# Fitting a minibinder to a HigA antidote protein

A surface that mixes oily side chains with charged ones poses a chemical problem: a binder must cover the first without burying the second unpaired. Our target, a HigA-family addiction module antidote protein from Paracoccaceae, has such a surface, and the binder is a 78-residue helical miniprotein.

Target sequence: MLQTLNSPTITEALDPVHPGEVLAEEFLAPKGLSAAALARHIGVPANRVSEIVAGRRAITGDTALRLAAAFGTSAEFWMGLQMRWELAVAARRGVGEVGPL

Starting binder: SEALRRLRRLVYVFALFIDSGAKSVSKDVLDELMEDMIEVAEEVKKEEESGDEEGKEIIEELLEIVHEIIKELKELRQ

Backbone model:
């Protein structure tokens, strides 16, 4: 059943979501947390979290591990969001003609 | 609509939770996100009843997916 979420029909209906939007809207906002407060809690510079929330900075493995610890998710959750975002952006831009080896 | 956009985002998020095995997800986080998704799905359903006919088929398909996600998450919550 959930394998159908990867089908072309469902993927076409769902806009890709930057992981910063997920962090801001589904994790920070419900708890009333600012980006600065989260940055202090996980031990990173304040601008790292604020830039991720704004969609200007990627989540790295280091940040994913820290977010996982803070919010009770896996690190793979955050990296998966980042991976799908990067693939969606790259696919929309296109990569030209690349055939198999 | 904002409710539809949020519902699509939550469906996207839960698809990734389930693909990643969901075993390392806190019960509290899962409960909060599931409650949010149920609430937003109810809002989208009300908008469908009062809105235009465009997108109804897509909304109905999305609500089907939401139902199946909730069912699987309830089994994982045990």
């Amino acid at each position: 059943m959930l394998q159908t979420l990867n089908s072309p029909t469902i993927t076409e209906a769902l806009d890709p979501v930057h992981p910063g939007e997920v962090l801001a809207e589904e994790f920070l906002a419900p708890k009333g947390l600012s980006a600065a407060a989260l940055a202090r809690h996980i031990g990173v510079p304040a601008n790292r979290v604020s830039e991720i929330v704004a969609g200007r900075r990627a989540i790295t493995g280091d940040t994913a591990l820290r977010l996982a610890a803070a919010f009770g998710t896996s690190a793979e959750f955050w990296m998966g969001l980042q991976m799908r975002w990067e693939l969606a952006v790259a696919a929309r831009r296109g990569v030209g003609e690349v055939g198999p080896l | 609509s904002e409710a539809l956009r949020r519902l699509r985002r939550l469906v996207y998020v839960f698809a990734l939770f389930i693909d990643s095995g969901a075993k390392s997800v806190s019960k509290d986080v899962l409960d909060e996100l599931m409650e949010d998704m149920i609430e937003v799905a109810e809002e989208v359903k009300k908008e469908e009843e009062s809105g235009d006919e465009e997108g109804k088929e897509i909304i109905e398909e999305l609500l089907e997916i939401v139902h199946e996600i909730i069912k699987e998450l309830k089994e994982l919550r045990q």

All structures here, and all verdicts on binding, are computed rather than measured. Each mutant is made from and compared with the baseline, the best design so far.

## Helix 2 and the loop before it

Problem: Does V44→L weaken or strengthen the binder's grip?

Solution: It is predicted to weaken it, so the baseline stays. V44, in binder helix 2, has no steady target contact, yet the mutant cannot be placed confidently. Contacts do not explain this; leucine may disturb the binder's own packing.

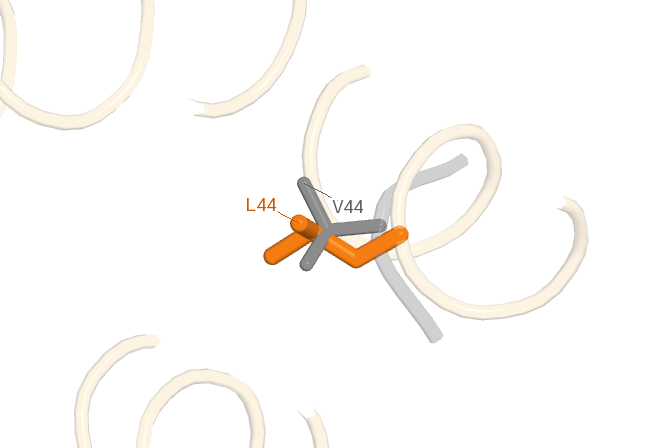
V44→L, with no target residue near enough to draw; close-ups show old side chains gray, new ones orange and target residues blue. Dashes in these pictures mark polar contacts in a single prediction; some don't hold up in repeat predictions, and the text doesn't count them.

Problem: If we introduce V25→Q, should we expect improvement?

Solution: Yes, a large improvement is expected, and this becomes the baseline. In the binder's loop, V25 only grazes target G72. Glutamine lies against target T73 and hydrogen-bonds to both the backbone and side chain of S74. Its longer reach and amide tip probably suit this polar loop.

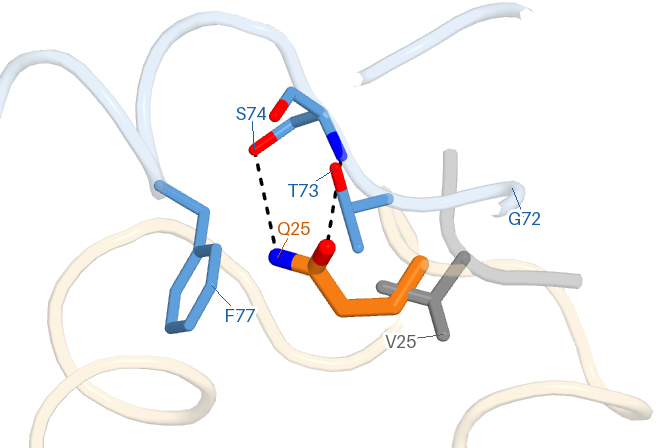
V25→Q beside target G72, T73, S74 and F77.

Problem: Could L33→A give a tighter hold?

Solution: No, a much looser hold is predicted, and leucine stays. From binder helix 2, L33 rests on target E26 and F27, whereas alanine makes no steady contact. New contacts elsewhere do not compensate, perhaps because the methyl group leaves a cavity.

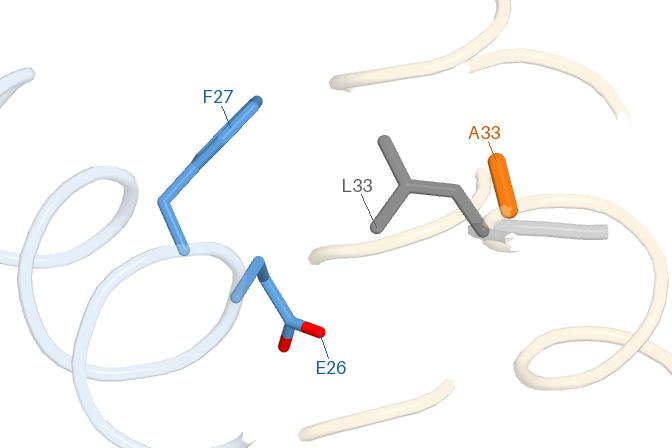
L33→A near target E26 and F27.

## Helix 3 and the target's N-terminal stretch

Problem: How does the I65→V mutant fare against the baseline?

Solution: About equally in the prediction, so it is not kept. Both side chains reach from binder helix 3 to target I10, and removing one carbon preserves that contact. Binder R9 also gains contact with target V22.

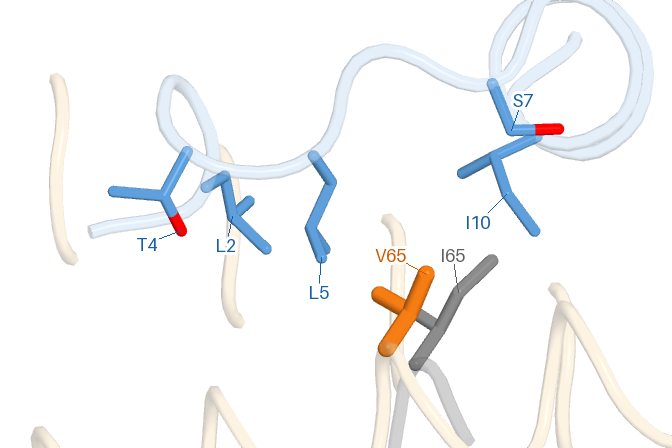
I65→V among target L2, T4, L5, S7 and I10.

Problem: Would I65→A bind less well than the baseline?

Solution: No, it is predicted to bind better and becomes the baseline. Alanine gives up target I10 and merely brushes L5. Binder R9 meets target V22, but it does so with valine too, so contacts leave the gain unexplained. A small, unbranched residue may let the helix settle more comfortably.

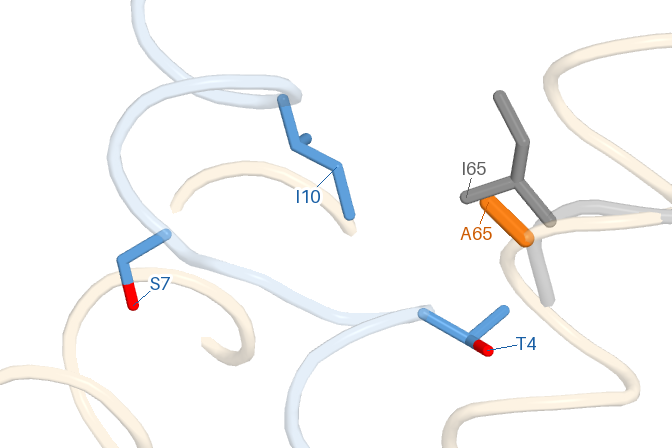
I65→A near target T4, S7 and I10.

## The nonpolar patch and its borders

Problem: Does V13→W weaken or strengthen the grip?

Solution: It weakens the predicted grip greatly, and valine stays. V13, on binder helix 1, nestles against target V22 and F77. Tryptophan yields no reliable binding arrangement, suggesting that its double ring is too large for this spot.

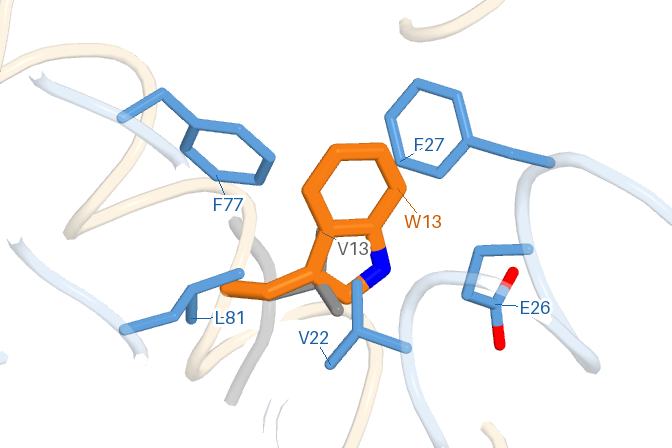
V13→W facing target V22, E26, F27, F77 and L81.

Problem: With Q25→Y/L62→G/E68→W/E72→F, should we expect improvement?

Solution: No, expect a steep decline; the baseline stands. Binder Q25 hydrogen-bonds to target S74, while the three helix 3 residues lightly touch target L14, T4 and L2, respectively. The mutant has no dependable placement. Losing the amide or putting flexible glycine in a helix could hurt, but neither is tested alone.

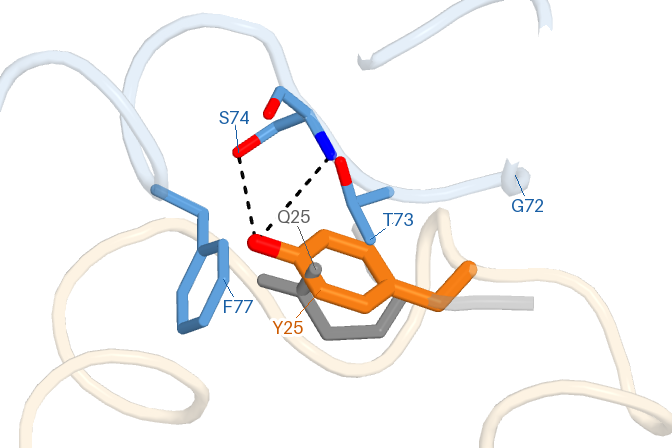
Q25→Y beside target G72, T73, S74 and F77.

Problem: Could I69→T/E72→L tighten the hold?

Solution: No, the modelled hold is far looser, and both changes are dropped. On binder helix 3, T69 grazes target L5 where isoleucine had no steady contact, and L72 packs against target L2, which glutamate only brushed. However, binder L33 loses its packing with target E26 and F27, possibly because the helices shift.

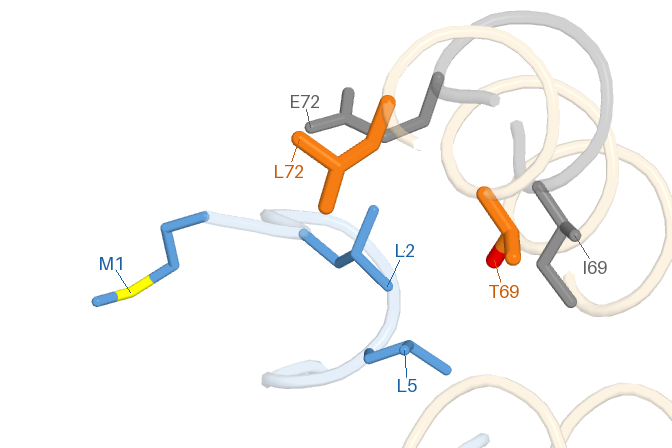
E72→L and I69→T near target M1, L2 and L5.

Problem: How does E32→Y/E68→H fare against the baseline?

Solution: Much worse in the prediction, so it is discarded. On binder helix 2, E32 forms a salt bridge with target K31; tyrosine trades that for contact with P30. Binder position 68 shifts its faint touch from target T4 to L5, and binder R6 stops packing against target E26. The lost charge pair may matter, though neither change is isolated.

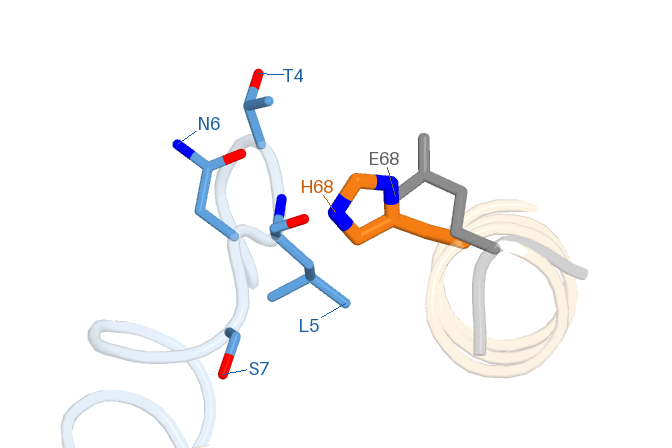
E68→H near target T4, L5, N6 and S7.

## Around the target's glutamates

Problem: Would L10→E bind less well than the baseline?

Solution: Yes, far less well by prediction, and leucine stays. L10, on binder helix 1, lies against target E26. With glutamate there, no convincing complex emerges, plausibly because two negative charges are forced together.

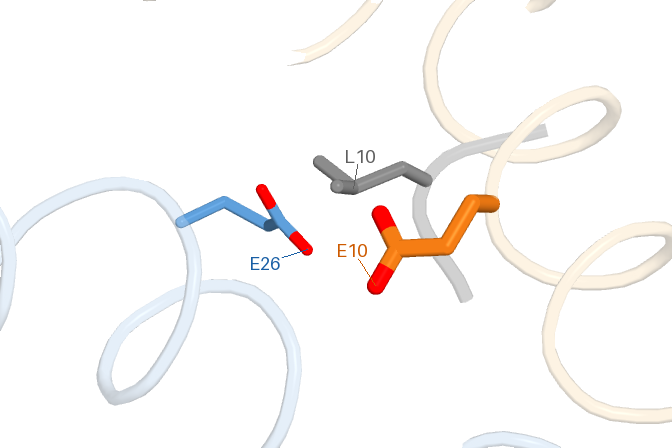
L10→E next to target E26.

Problem: Does R6→K/R8→Y/A15→S/D36→R weaken or strengthen the grip?

Solution: It strengthens the predicted grip, and all four changes enter the baseline. On binder helix 1, K6 retains arginine's salt bridge to target E26. Y8 spreads across target L5, I10, L14 and V17, where arginine only skimmed L14. S15 exchanges alanine's contact with target I10 for L2 and a hydrogen bond to R84.

On binder helix 2, D36 sits near the like charge of target E26; arginine instead forms a salt bridge, bonds to that residue's backbone and rests on P30. Better charge matching and nonpolar coverage may both help, but the credit belongs to the group.

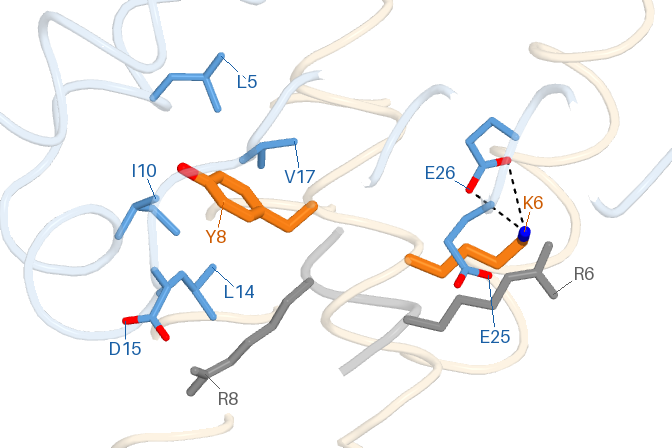
R8→Y and R6→K with target L5, I10, L14, V17, E25 and E26.

## Beside target G72 and F27

Problem: If we introduce S26→V, should we expect improvement?

Solution: No, expect a decline, so serine stays. Either residue in the binder's loop touches target G72 and makes a backbone-to-backbone hydrogen bond with it. Contacts offer no explanation, though branched valine may suit the loop's shape less well.

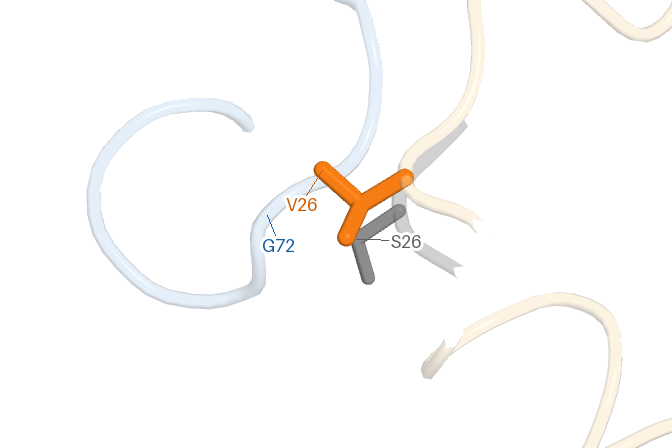
S26→V beside target G72.

Problem: Could L33→M tighten the hold?

Solution: No, the predicted hold stays similar, and leucine is retained. In this baseline, binder L33 only brushes target E26 and F27, while methionine packs against both. Given the alanine result, a sizeable nonpolar side chain seems to matter here, perhaps partly for the binder's own core.

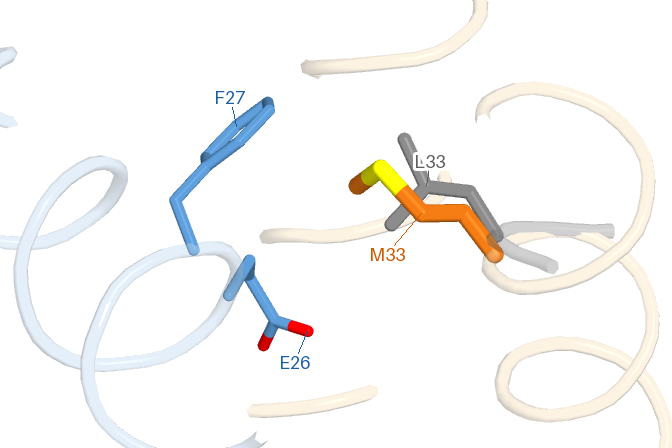
L33→M against target E26 and F27.

Problem: How does L4→M/Y8→L/L10→F/L16→F fare against the baseline?

Solution: Far worse in the prediction, and none of these helix 1 changes is kept. Binder position 4 remains without steady contact, and position 10 stays on target E26. L8 loses tyrosine's reach to target L5 and I10. F16 adds target M1 to leucine's contacts with F77, G80, L81 and R84, but binder S15 and D19 lose their polar links to R84. Crowding there is one possible cause, reduced coverage at position 8 another.

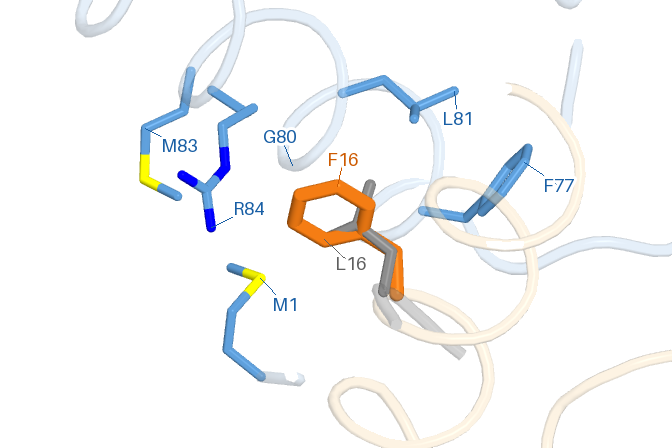
L16→F among target M1, F77, G80, L81 and R84.

Problem: Would V29→I bind less well than the baseline?

Solution: No, about as well by prediction, and valine stays. The extra carbon on binder helix 2 moves the contact from target G72 to F27, apparently an even exchange.

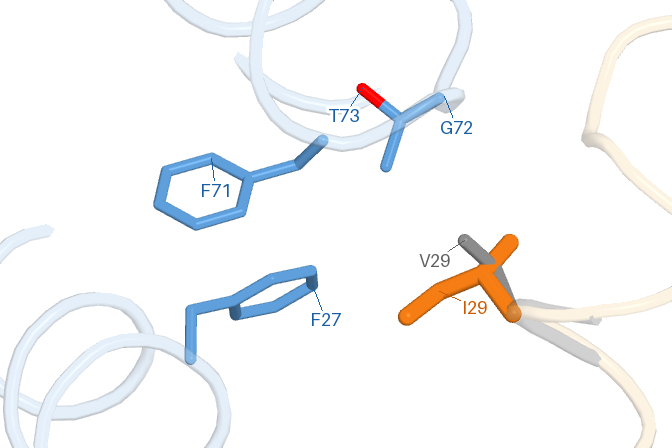
V29→I near target F27, F71, G72 and T73.

## Around target R84 and the chain's start

Problem: Does S15→L weaken or strengthen the grip?

Solution: It weakens the computed grip, so serine stays. Leucine keeps the contact with target L2 and adds L5, but cannot replace the hydroxyl's hydrogen bond to R84. Binder E61 also loses its bond to target T9, and binder A65 its contact with target T4. A small polar group seems to fit better.

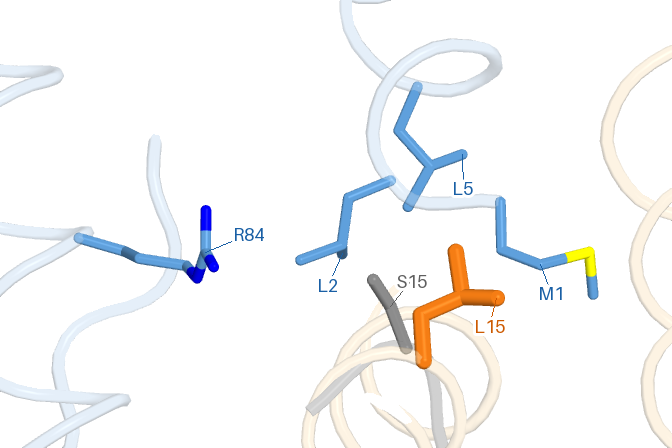
S15→L among target M1, L2, L5 and R84.

Problem: With Y12→V/L16→A, should we expect improvement?

Solution: Yes, improvement is expected, and the pair joins the baseline. On binder helix 1, V12 keeps target L5 and V17 but releases L81 and R84. A16 keeps target F77, L81 and R84, losing G80. Binder S15 gains a backbone hydrogen bond to target R84, and binder S20 meets target E76. Together, the smaller side chains may let the helix sit closer.

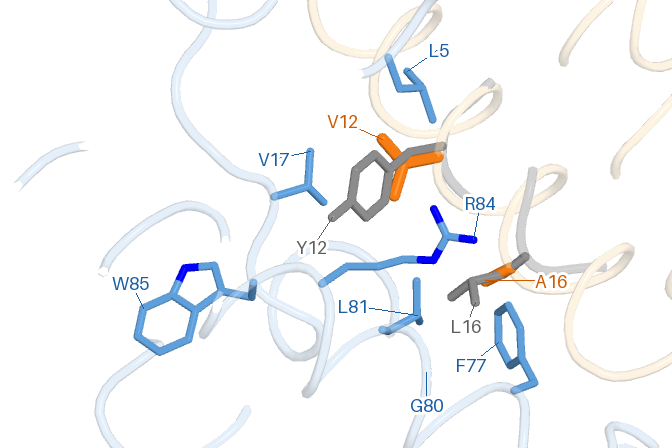
L16→A and Y12→V facing target L5, V17, F77, L81 and R84.

Problem: Could E48→F/E72→K tighten the hold?

Solution: No, the predicted hold is similar, and the baseline stays. Neither binder position, in helix 2 and helix 3 respectively, contacts the target steadily before or after, which probably explains the tolerance.

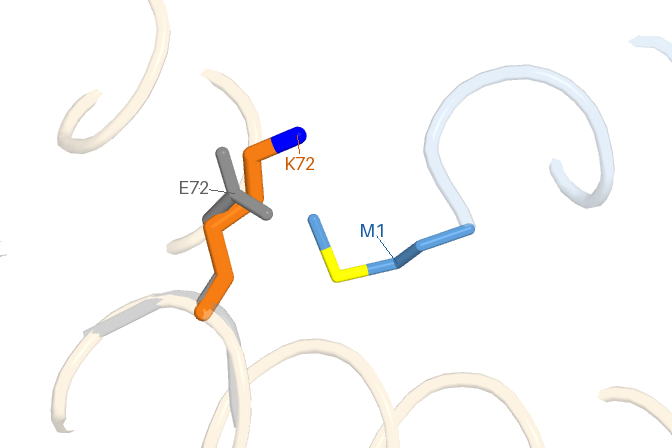
E72→K near target M1.

Problem: How does E72→K alone fare against the baseline?

Solution: About equally in the prediction, so it is not kept. Binder K72 just reaches target M1, where glutamate has no steady contact. Charge here appears to matter little.

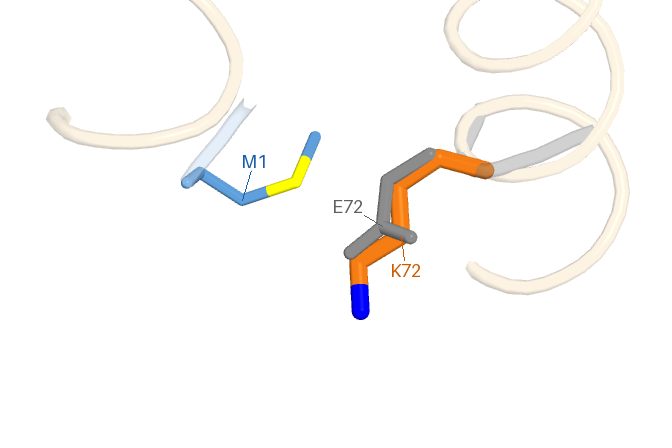
E72→K on its own, with target M1.

## The assembled interface

The best design carries R6→K/R8→Y/Y12→V/A15→S/L16→A/V25→Q/D36→R/I65→A. It is predicted to bind far better than the starting binder, with a confidently modelled interface.

Final binder: SEALRKLYRLVVVFSAFIDSGAKSQSKDVLDELMERMIEVAEEVKKEEESGDEEGKEIIEELLEAVHEIIKELKELRQ

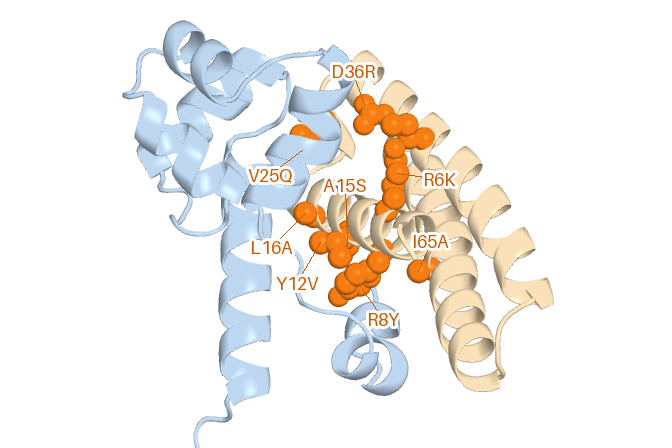
The final complex, target pale blue and binder pale orange, with side chains that differ from the start as orange spheres.

## What this target wants

The predictions favor a binder whose helix 1 covers the nonpolar patch with well-sized side chains: aromatic Y8 across target L5, I10, L14 and V17, and compact V12, V13 and A16 along target V17, V22, F77 and L81. Support for positions 8, 12 and 16 comes only from combined changes. Elsewhere on the binder, position 33 does best long and nonpolar, and position 65 small.

Around that patch, the predictions favor polar partners. Binder Q25 gives the clearest single gain, bonding to target S74, while the backbone of binder S26 pairs with target G72. Binder R5, R9 and R36 meet target E21 and E26, and binder S15 and D19 hold target R84.

On the binder, they argue against negative charge at position 10, a bulky ring at 13, leucine at 15 or 44, and valine at 26. Added contact alone does not ensure stronger predicted binding, especially when it costs a hydrogen bond or salt bridge.